# Design review: an antibody Fv against Streptomyces DSBA oxidoreductase

The target was DSBA oxidoreductase from Streptomyces.

Target sequence: MTMSESSPAAAAAPVLDVWCELQCPDCRTALDDLRALRARYGDRLELRLRHFPLEKHRHSFAAAQAAEEALEQEQGWAYVEAVLGRVEELDRRGEPFLIEVARELGLDAEEFDTALIDGRHILIVDADHAEGKAIGVTGTPTYVIGGERLDGGKSQEGLRERIEEIADRLLAARED

Starting Fv, numbered sequentially along each chain: VH: QVQLQESGPGLVKPSQTLSLTCSFSGFSLSTGATSVGWIRQPSGKGLEWLAYIYSDGDTDYNPSLKSRLTISKDTSKNQVSLKITSVTAADTAVYFCARHEFGNFDYWGQGTLVTVSS VL: DIQMTQSTSSLSASVGDRVTITCRASQRISNYLAWYQQKPGKAVKLLIYYIDNLESGVPSRFSGSGSGTDYTLTISSLQQEDFATYFCQQGYDEPWTFGQGTKLEIK

This is the structural model for those sequences.
């Protein structure tokens, strides 16, 4: 979980909320844009993972919980990228694959297994899902930045450029 | 205000097809985030899940009844329908529709009794 | 199929009593355990999801606990309106299955 903007210091960095789920092929495709945004903005733009598991994707809810555990172990996006890059293995193998990815990244795989068994992240994932529905998320990926929702579920063409336009405007406003 | 309401024929003769409709409000099946399904309860007995349908039209059926069940939706009317073919007295039950999310049936209708009798 | 067993079909108690209803799964179901309340003539209500999380609007006298295969629903101080039948349900794997129900009768 990324830090919230609850700290009141000088204007905080803009946040890009990325609504996704880890069995989504479109979220996998979006990784190129997310890498480009991270490379361009670094710490000047916070990419925040928001969970929108899909009921029809059998492992989507468990994978969201695993991503939260990875966030607590400070490798959340690395974990998300690793799982999405091998989405066919998640589809086939389920929770054992989620644990294997944690081990491959050097995370505490026994803590991952425990977290899925005891359900410590269920309520965070459930709260994200409820908020996503309330703000009109209908598919993944969906982006929210500067109060604007950008729907990537049908087409991702031009979305990175729009995100960059909004981010640049928000960053310019901070300097003024 | 999520609400679901079942409607059905009340009485059906053996060997006929039982048709049920669930009308709902306060949510839509236009997202992939939720599903609507059917559960039944024979008199004095437990609850038996029958089927549910997702926003994209994919379906899941209880394997013990799958050959006789068809679930469908009309998203523009916020309706989900269930058909059970070749009914017998064993199909006499109260039929509920309910919303399903991630293992939970969080909102239910009040149920409709269907009796299979000659 | 995962079988859910509620060994007690009927339970009598008085207003103010602490009541415990049990449920056993035929295998581990992680945290996918829900409790439902059914009253005659009314819609079934979800009370508790994911073992111990109260659904909105459910009184705090209801609580859930358990792990592995053994689960409980507790009513800490029974009220007149708690007369109902209670079902557990697993949401881990299809087909979704329910316990047979425990009817709570108030004396």
């Amino acid at each position: 979980m990324t830090m919230s903007e609850s700290s009141p210091a000088a204007a905080a960095a803009p946040v890009l909320d990325v609504w996704c789920e880890l069995q989504c092929p479109d979220c996998r495709t979006a990784l190129d844009d997310l890498r480009a945004l991270r490379a361009r903005y670094g710490d000047r733009l916070e990419l925040r993972l928001r969970h929108f598991p899909l009921e029809k994707h059998r492992h989507s809810f468990a994978a969201a919980q695993a991503a939260e555990e990875a966030l607590e172990q400070e490798q959340g996006w690395a974990y998300v990228e690793a799982v999405l890059g091998r989405v066919e293995e998640l589809d086939r193998r389920g929770e054992p694959f989620l644990i294997e990815v944690a081990r491959e990244l050097g995370l505490d795989a026994e803590e991952f297994d425990t977290a899925l068994i005891d359900g410590r992240h269920i309520l965070i994932v459930d709260a994200d899902h409820a908020e996503g529905k309330a703000i009109g998320v209908t598919g993944t990926p969906t982006y929210v930045i500067g109060g604007e929702r950008l729907d990537g579920g049908k087409s991702q063409e031009g979305l990175r450029e729009r995100i960059e336009e909004i981010a640049d405007r928000l960053l310019a406003a901070r300097e003024d | 205000q999520v609400q679901l309401q079942e409607s059905g024929p009340g009485l059906v003769k053996p060997s006929q097809t039982l048709s049920l409709t669930c009308s709902f409000s306060g949510f839509s099946l236009s997202t992939g985030a939720t599903s609507v399904g059917w559960i039944r309860q024979p008199s004095g007995k437990g609850l038996e899940w029958l089927a549910y349908i997702y926003s994209d039209g994919d379906t899941d059926y209880n394997p013990s009844l799958k050959s006789r069940l068809t679930i469908s939706k009309d998203t523009s009317k916020n309706q989900v329908s269930l058909k059970i073919t070749s009914v017998t007295a064993a199909d006499t039950a109260v039929y509920f529709c309910a919303r399903h999310e991630f293992g939970n049936f969080d909102y239910w209708g009040q149920g409709t009794l269907v009796t299979v009798s000659s | 199929d995962i079988q859910m067993t509620q060994s007690t079909s009927s339970l009598s108690a008085s207003v103010g009593d602490r009541v415990t209803i049990t449920c056993r799964a035929s295998q581990r179901i992680s945290n996918y355990l829900a409790w439902y309340q059914q009253k005659p003539g009314k819609a079934v209500k979800l009370l508790i999801y994911y073992i111990d999380n109260l659904e909105s609007g459910v009184p705090s006298r209801f609580s859930g606990s358990g792990s592995g295969t053994d689960y409980t629903l507790t009513i800490s101080s029974l009220q007149q309106e708690d007369f109902a039948t209670y079902f557990c349900q697993q949401g881990y794997d299809e087909p979704w299955t329910f316990g047979q129900g425990t009817k709570l009768e108030i004396k």

Nothing was measured in a laboratory, so every structure and outcome here is a computed prediction.

## Trial 1: heavy-chain glycine 32 to valine and aspartate 58 to glutamine

This pair was expected to hurt, leaving the starting design as the incumbent. Neither design could be placed reliably on the target, so contacts offered no explanation.

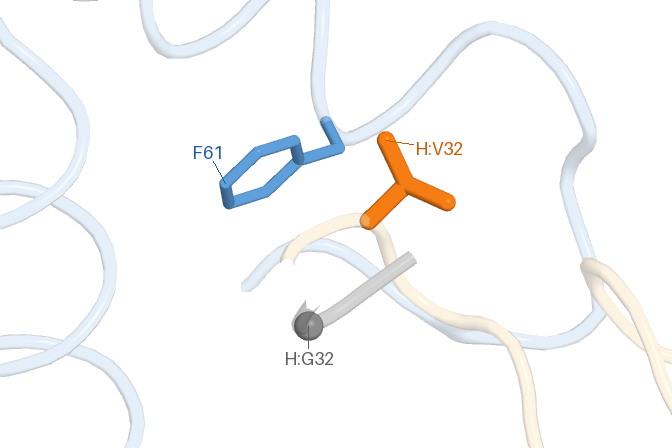
Heavy-chain glycine 32 to valine near target Phe61, with the old binder overlaid on the new pose (old residue gray, new orange, target blue). Each close-up shows one of several predicted models, with close polar atoms joined by dashes; the text goes by what most predictions agree on, which may be fewer bonds.

## Trial 2: heavy-chain glutamate 101 to arginine

Reversing this CDR-H3 charge was expected to give a weaker binder. The binding position remained uncertain, as did the cause.

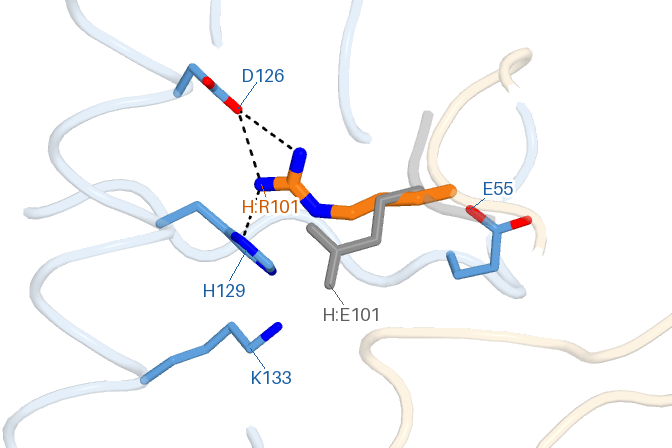
Heavy-chain glutamate 101 to arginine, with target Glu55, Asp126, His129 and Lys133.

## Trial 3: heavy-chain phenylalanine 102 to tyrosine

The modelled interface deteriorated. Tyrosine added only a hydroxyl, but no dependable structure showed what that group met.

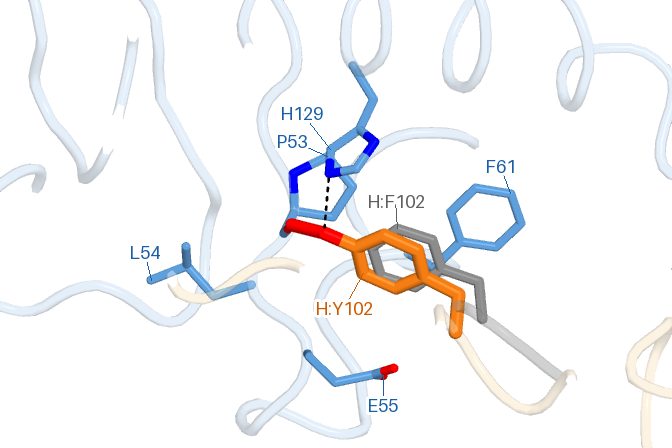
Heavy-chain phenylalanine 102 to tyrosine, with target Pro53, Leu54, Phe61 and His129.

## Trial 4: heavy-chain histidine 100 to arginine; light-chain asparagine 31 to phenylalanine

The modelled interface improved greatly, and this design became the incumbent. In a now credible complex, heavy-chain Arg100 formed a salt bridge with target Glu55, while light-chain Phe31 lay against target Phe61, Ala62 and Ile122. Arginine is longer and more reliably charged than histidine, and phenylalanine suits a hydrophobic patch better than asparagine. Together they plausibly anchored both chains, though neither was tested alone.

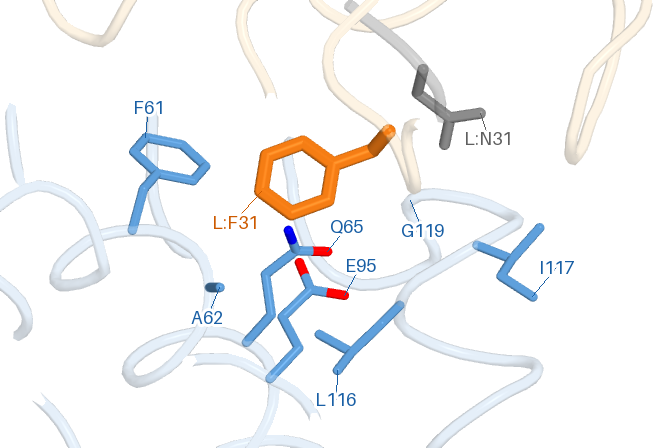
Light-chain asparagine 31 to phenylalanine, with target Phe61, Ala62 and Gln65.

## Trial 5: heavy-chain serine 35 to histidine and glutamate 101 to asparagine

These mutations were expected to hurt badly. Both original residues had only grazed target Glu55, yet the variant lost its defined placement. Histidine may have been too bulky beside that glutamate.

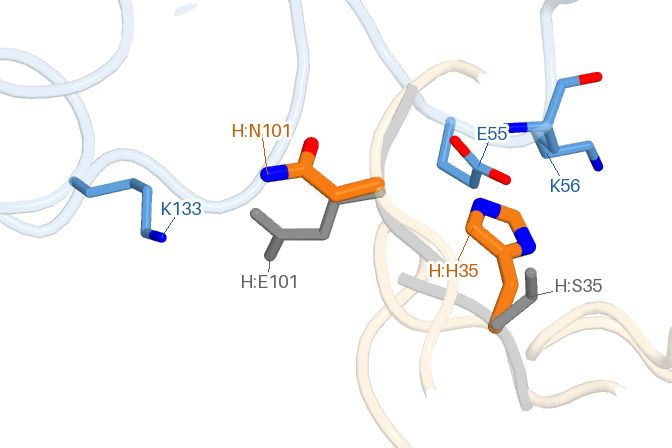
Heavy-chain serine 35 to histidine and glutamate 101 to asparagine, overlaid on the earlier pose beside target Glu55.

## Trial 6: heavy-chain threonine 34 to valine

This swap was expected to help and was carried forward. It replaced a hydroxyl with a methyl, but both residues merely brushed target Glu55, so their contacts did not explain the gain.

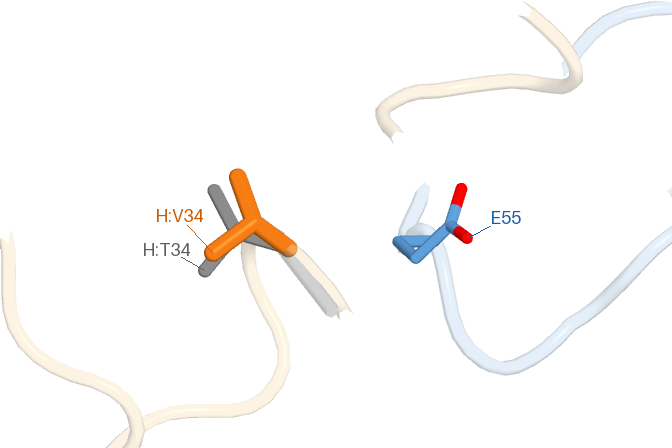
Heavy-chain threonine 34 to valine, with target Glu55.

## Trial 7: heavy-chain arginine 100 to lysine and glutamate 101 to arginine; light-chain phenylalanine 31 to glutamine

The variant was expected to be a much weaker binder. Heavy-chain Lys100 kept the salt bridge to target Glu55. Heavy-chain Arg101, replacing a marginal contact, bridged to target Asp126 and hydrogen-bonded to His129, but approached the positive Lys133.

Light-chain Gln31 still touched target Ile122 but traded packing against Phe61 and Ala62 for hydrogen bonds to Gln65 and the Leu116 backbone. Light-chain Tyr49, Ser67 and Trp96 also lost contacts. The new polar bonds apparently could not repay these losses.

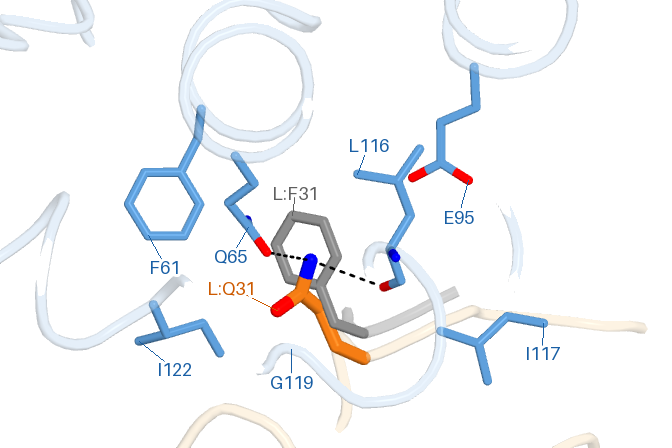
Light-chain phenylalanine 31 to glutamine, with target Phe61, Gln65, Leu116 and Ile122.

## Trial 8: heavy-chain serine 35 to histidine and aspartate 58 to tyrosine; light-chain phenylalanine 31 to asparagine

The modelled interface deteriorated sharply, leaving no trustworthy arrangement. In the incumbent, heavy-chain Ser35 hydrogen-bonded to target Glu55, and heavy-chain Asp58 paired with target Lys56. Losing either, or the light-chain ring on the hydrophobic patch, could have been responsible.

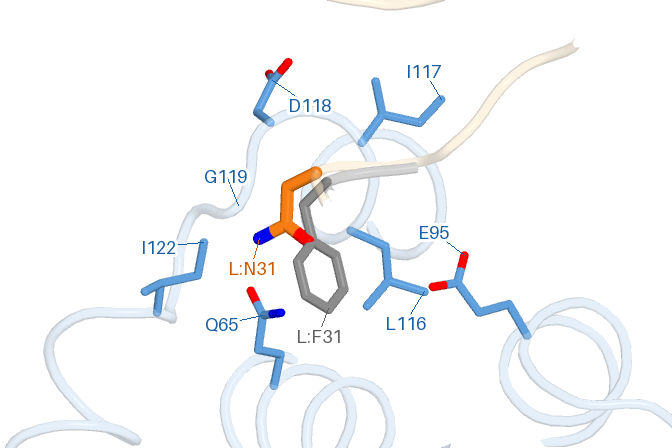
Light-chain phenylalanine 31 to asparagine, overlaid on the earlier pose beside target Gln65 and Ile122.

## Trial 9: heavy-chain arginine 100 to asparagine and glycine 103 to tyrosine

A far weaker binder was expected, and its placement became uncertain. Short, neutral asparagine could not reproduce the salt bridge to target Glu55, and tyrosine may have crowded a spot where glycine had just reached that residue.

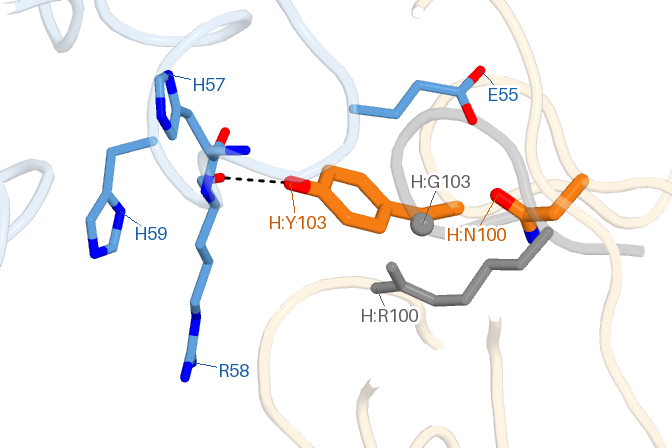
Heavy-chain arginine 100 to asparagine and glycine 103 to tyrosine, with target Glu55 and Arg58.

## Trial 10: heavy-chain serine 35 to glycine and tyrosine 54 to proline

This combination was expected to hurt severely. It removed the serine's hydrogen bond to target Glu55 and the ring resting against target Glu55 and Lys56, and no reliable complex emerged. Glycine and proline may also have disturbed the backbone.

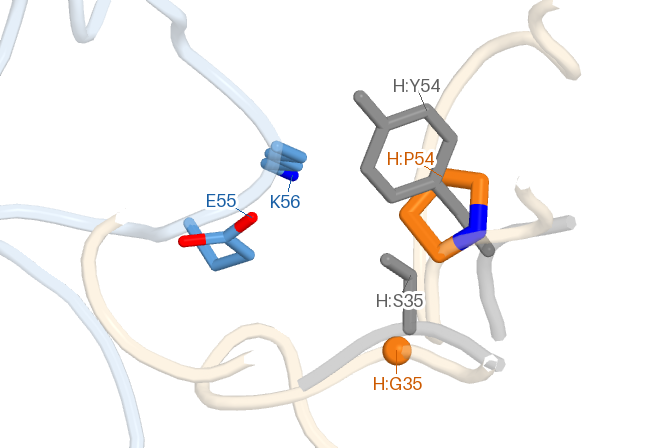
Heavy-chain serine 35 to glycine and tyrosine 54 to proline, with target Glu55 and Lys56.

## Trial 11: light-chain phenylalanine 31 to glycine and tyrosine 92 to methionine

The modelled interface deteriorated greatly and became ill-defined. The tyrosine had only skimmed target Arg58 and Glu95, so stripping the phenylalanine from target Phe61, Ala62 and Ile122 seemed the likelier cause, though it was not isolated.

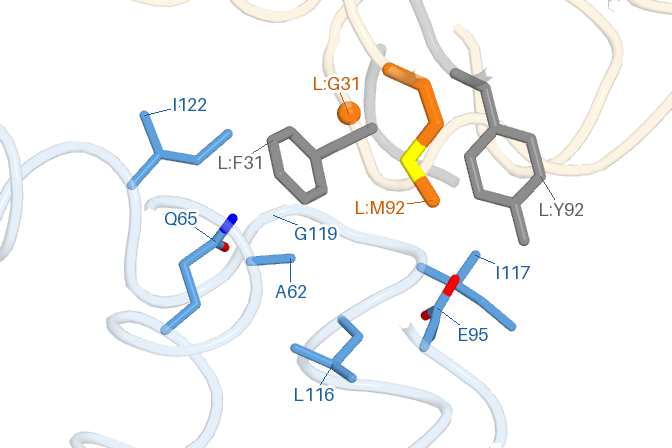
Light-chain phenylalanine 31 to glycine and tyrosine 92 to methionine, with target Ala62, Glu95 and Ile122.

## Trial 12: heavy-chain serine 35 to asparagine; light-chain aspartate 93 to tryptophan

This design was expected to be a much weaker binder, with no settled position. Tryptophan removed the aspartate's salt bridge to target Arg58, and asparagine may not have matched serine's hydrogen-bond geometry at target Glu55.

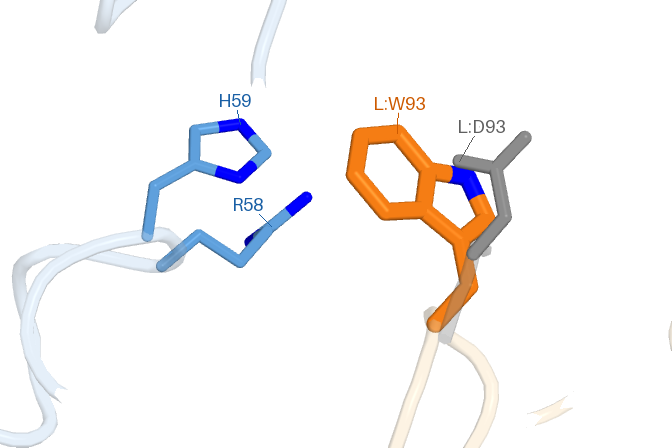
Light-chain aspartate 93 to tryptophan, with target Arg58 and His59.

## Trial 13: heavy-chain glycine 32 to threonine and alanine 33 to aspartate; light-chain glutamate 55 to glutamine

The modelled interface improved, and all three mutations entered the incumbent. Heavy-chain Gly32 had shared a backbone hydrogen bond with target Glu55, whereas its replacement made no steady contact. Heavy-chain Asp33 now bonded to that backbone and lay against target Leu54 and Glu55, where alanine had made only slight contact. Light-chain position 55 had no stable target contact before or after. A closer fit to the target loop may explain the gain, but credit could not be divided.

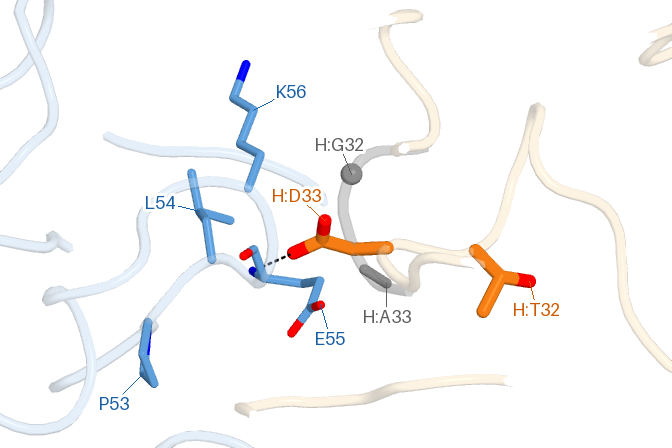
Heavy-chain glycine 32 to threonine and alanine 33 to aspartate, with target Leu54 and Glu55.

## Trial 14: heavy-chain glutamate 101 to arginine and asparagine 104 to isoleucine; light-chain glutamate 94 to asparagine

Little change was expected, and the incumbent stayed. Heavy-chain Arg101 turned a glancing contact into a salt bridge with target Asp126, but light-chain Tyr49 lost its hydrogen bond there. Heavy-chain Asp33 exchanged target Glu55 for His129 and Lys133, while heavy-chain Thr32 recovered the backbone bond. The other two mutated positions made little or no contact, so gains and losses seemingly cancelled.

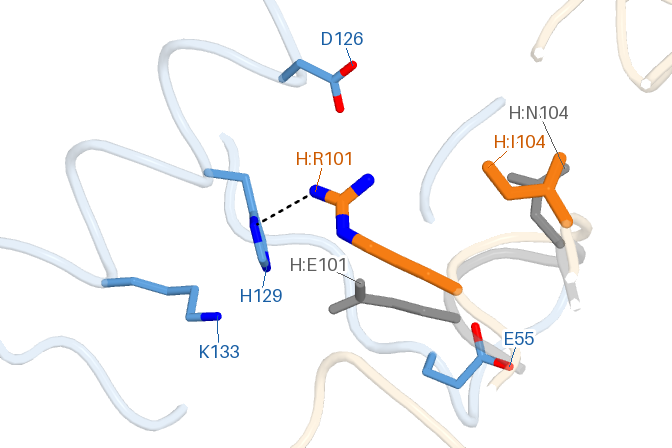
Heavy-chain glutamate 101 to arginine and asparagine 104 to isoleucine, with target Asp126, His129 and Lys133.

## Trial 15: heavy-chain glutamate 101 to arginine; light-chain glutamate 94 to asparagine

The modelled interface held about level, and neither mutation was kept. Heavy-chain Arg101 only brushed target Asp126, which again lost its bond to light-chain Tyr49. Heavy-chain Thr32 and Asp33 rearranged much as before, and light-chain position 94 still grazed target Arg58. The similar outcome suggested that the preceding trial's isoleucine and salt bridge had added little.

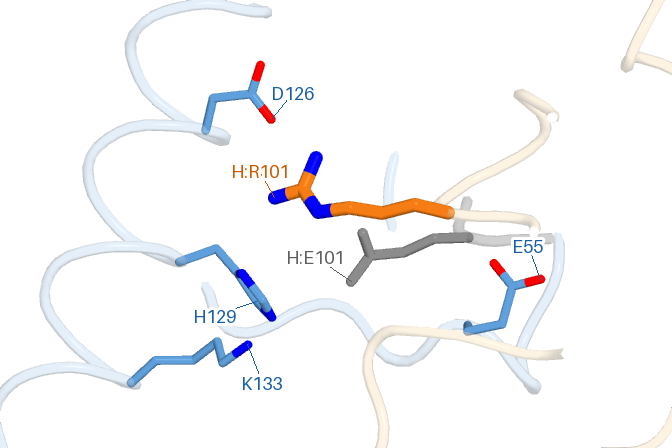
Heavy-chain glutamate 101 to arginine, with target Glu55, Asp126 and His129.

## Trial 16: light-chain arginine 28 to proline

This mutation was expected to hurt. Arginine had formed salt bridges with target Glu95 and Asp113 and leaned on Ile117. Proline made no lasting contact, and light-chain Tyr92 also lost its packing against target Glu95. This acidic patch appeared to favor a long, positive side chain.

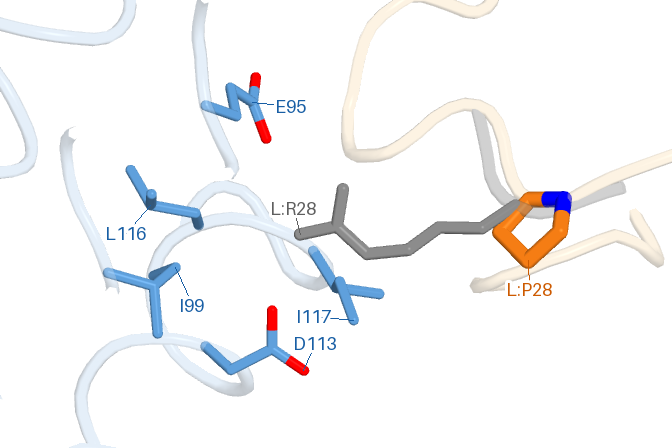
Light-chain arginine 28 to proline, with target Glu95, Asp113 and Ile117.

## Trial 17: light-chain serine 30 to methionine and glutamate 94 to valine

The result was expected to be a weaker binder. Methionine exchanged serine's hydrogen bond to target Glu95 for packing against Glu95, Leu116 and Ile117. Light-chain Tyr92 lost its packing there, while light-chain position 94 stayed marginal. Covering a carboxylate while removing its polar partner may have been costly, although valine could have contributed.

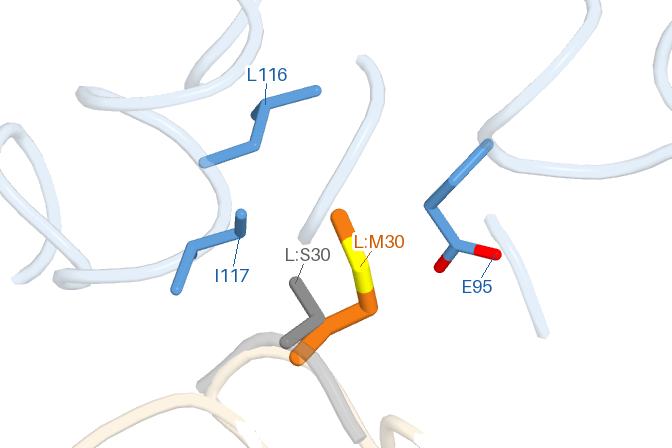
Light-chain serine 30 to methionine, with target Glu95, Leu116 and Ile117.

## The resulting design and what the predictions favor

The design from trial 13 was the best overall and was expected to be a far stronger binder than the start. It carried heavy-chain Thr32, Asp33, Val34 and Arg100, with light-chain Phe31 and Gln55.

Final sequence: VH: QVQLQESGPGLVKPSQTLSLTCSFSGFSLSTTDVSVGWIRQPSGKGLEWLAYIYSDGDTDYNPSLKSRLTISKDTSKNQVSLKITSVTAADTAVYFCARREFGNFDYWGQGTLVTVSS VL: DIQMTQSTSSLSASVGDRVTITCRASQRISFYLAWYQQKPGKAVKLLIYYIDNLQSGVPSRFSGSGSGTDYTLTISSLQQEDFATYFCQQGYDEPWTFGQGTKLEIK

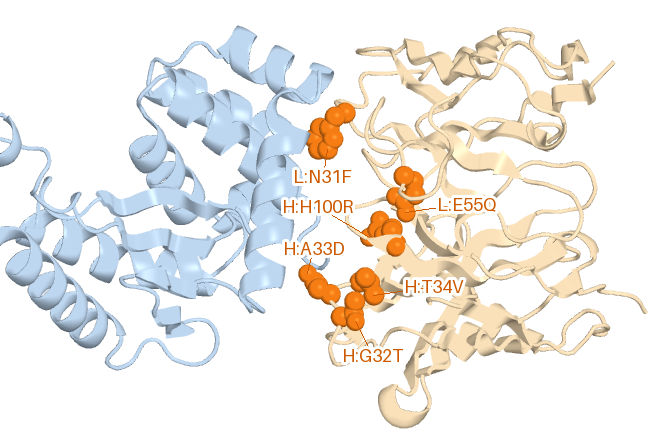
The final complex, with the target pale blue, the binder pale orange and mutated side chains as orange spheres.

The predictions favored surrounding target Glu55 with heavy-chain partners: arginine at 100, a small hydroxyl at 35, aspartate at 33 and aromatic rings at 54 and 102. The hydrophobic patch at target Phe61 and Ile122 suited aromatics, supplied by light-chain Phe31 and Tyr50.

Around these sites, they favored complementary light-chain residues: Arg28 for target Glu95 and Asp113, Asp93 for target Arg58, and the hydroxyls of Ser30, Tyr49 and Ser67 for target Glu95, Asp126 and Asp118 respectively.

They argued against proline at light-chain 28 and, in the starting design, tyrosine at heavy-chain 102. Arginine at heavy-chain 101 never accompanied a gain. On the evidence of combined mutations only, they also disfavored replacing heavy-chain Ser35, Tyr54 or Arg100, or light-chain Ser30, Phe31 or Asp93.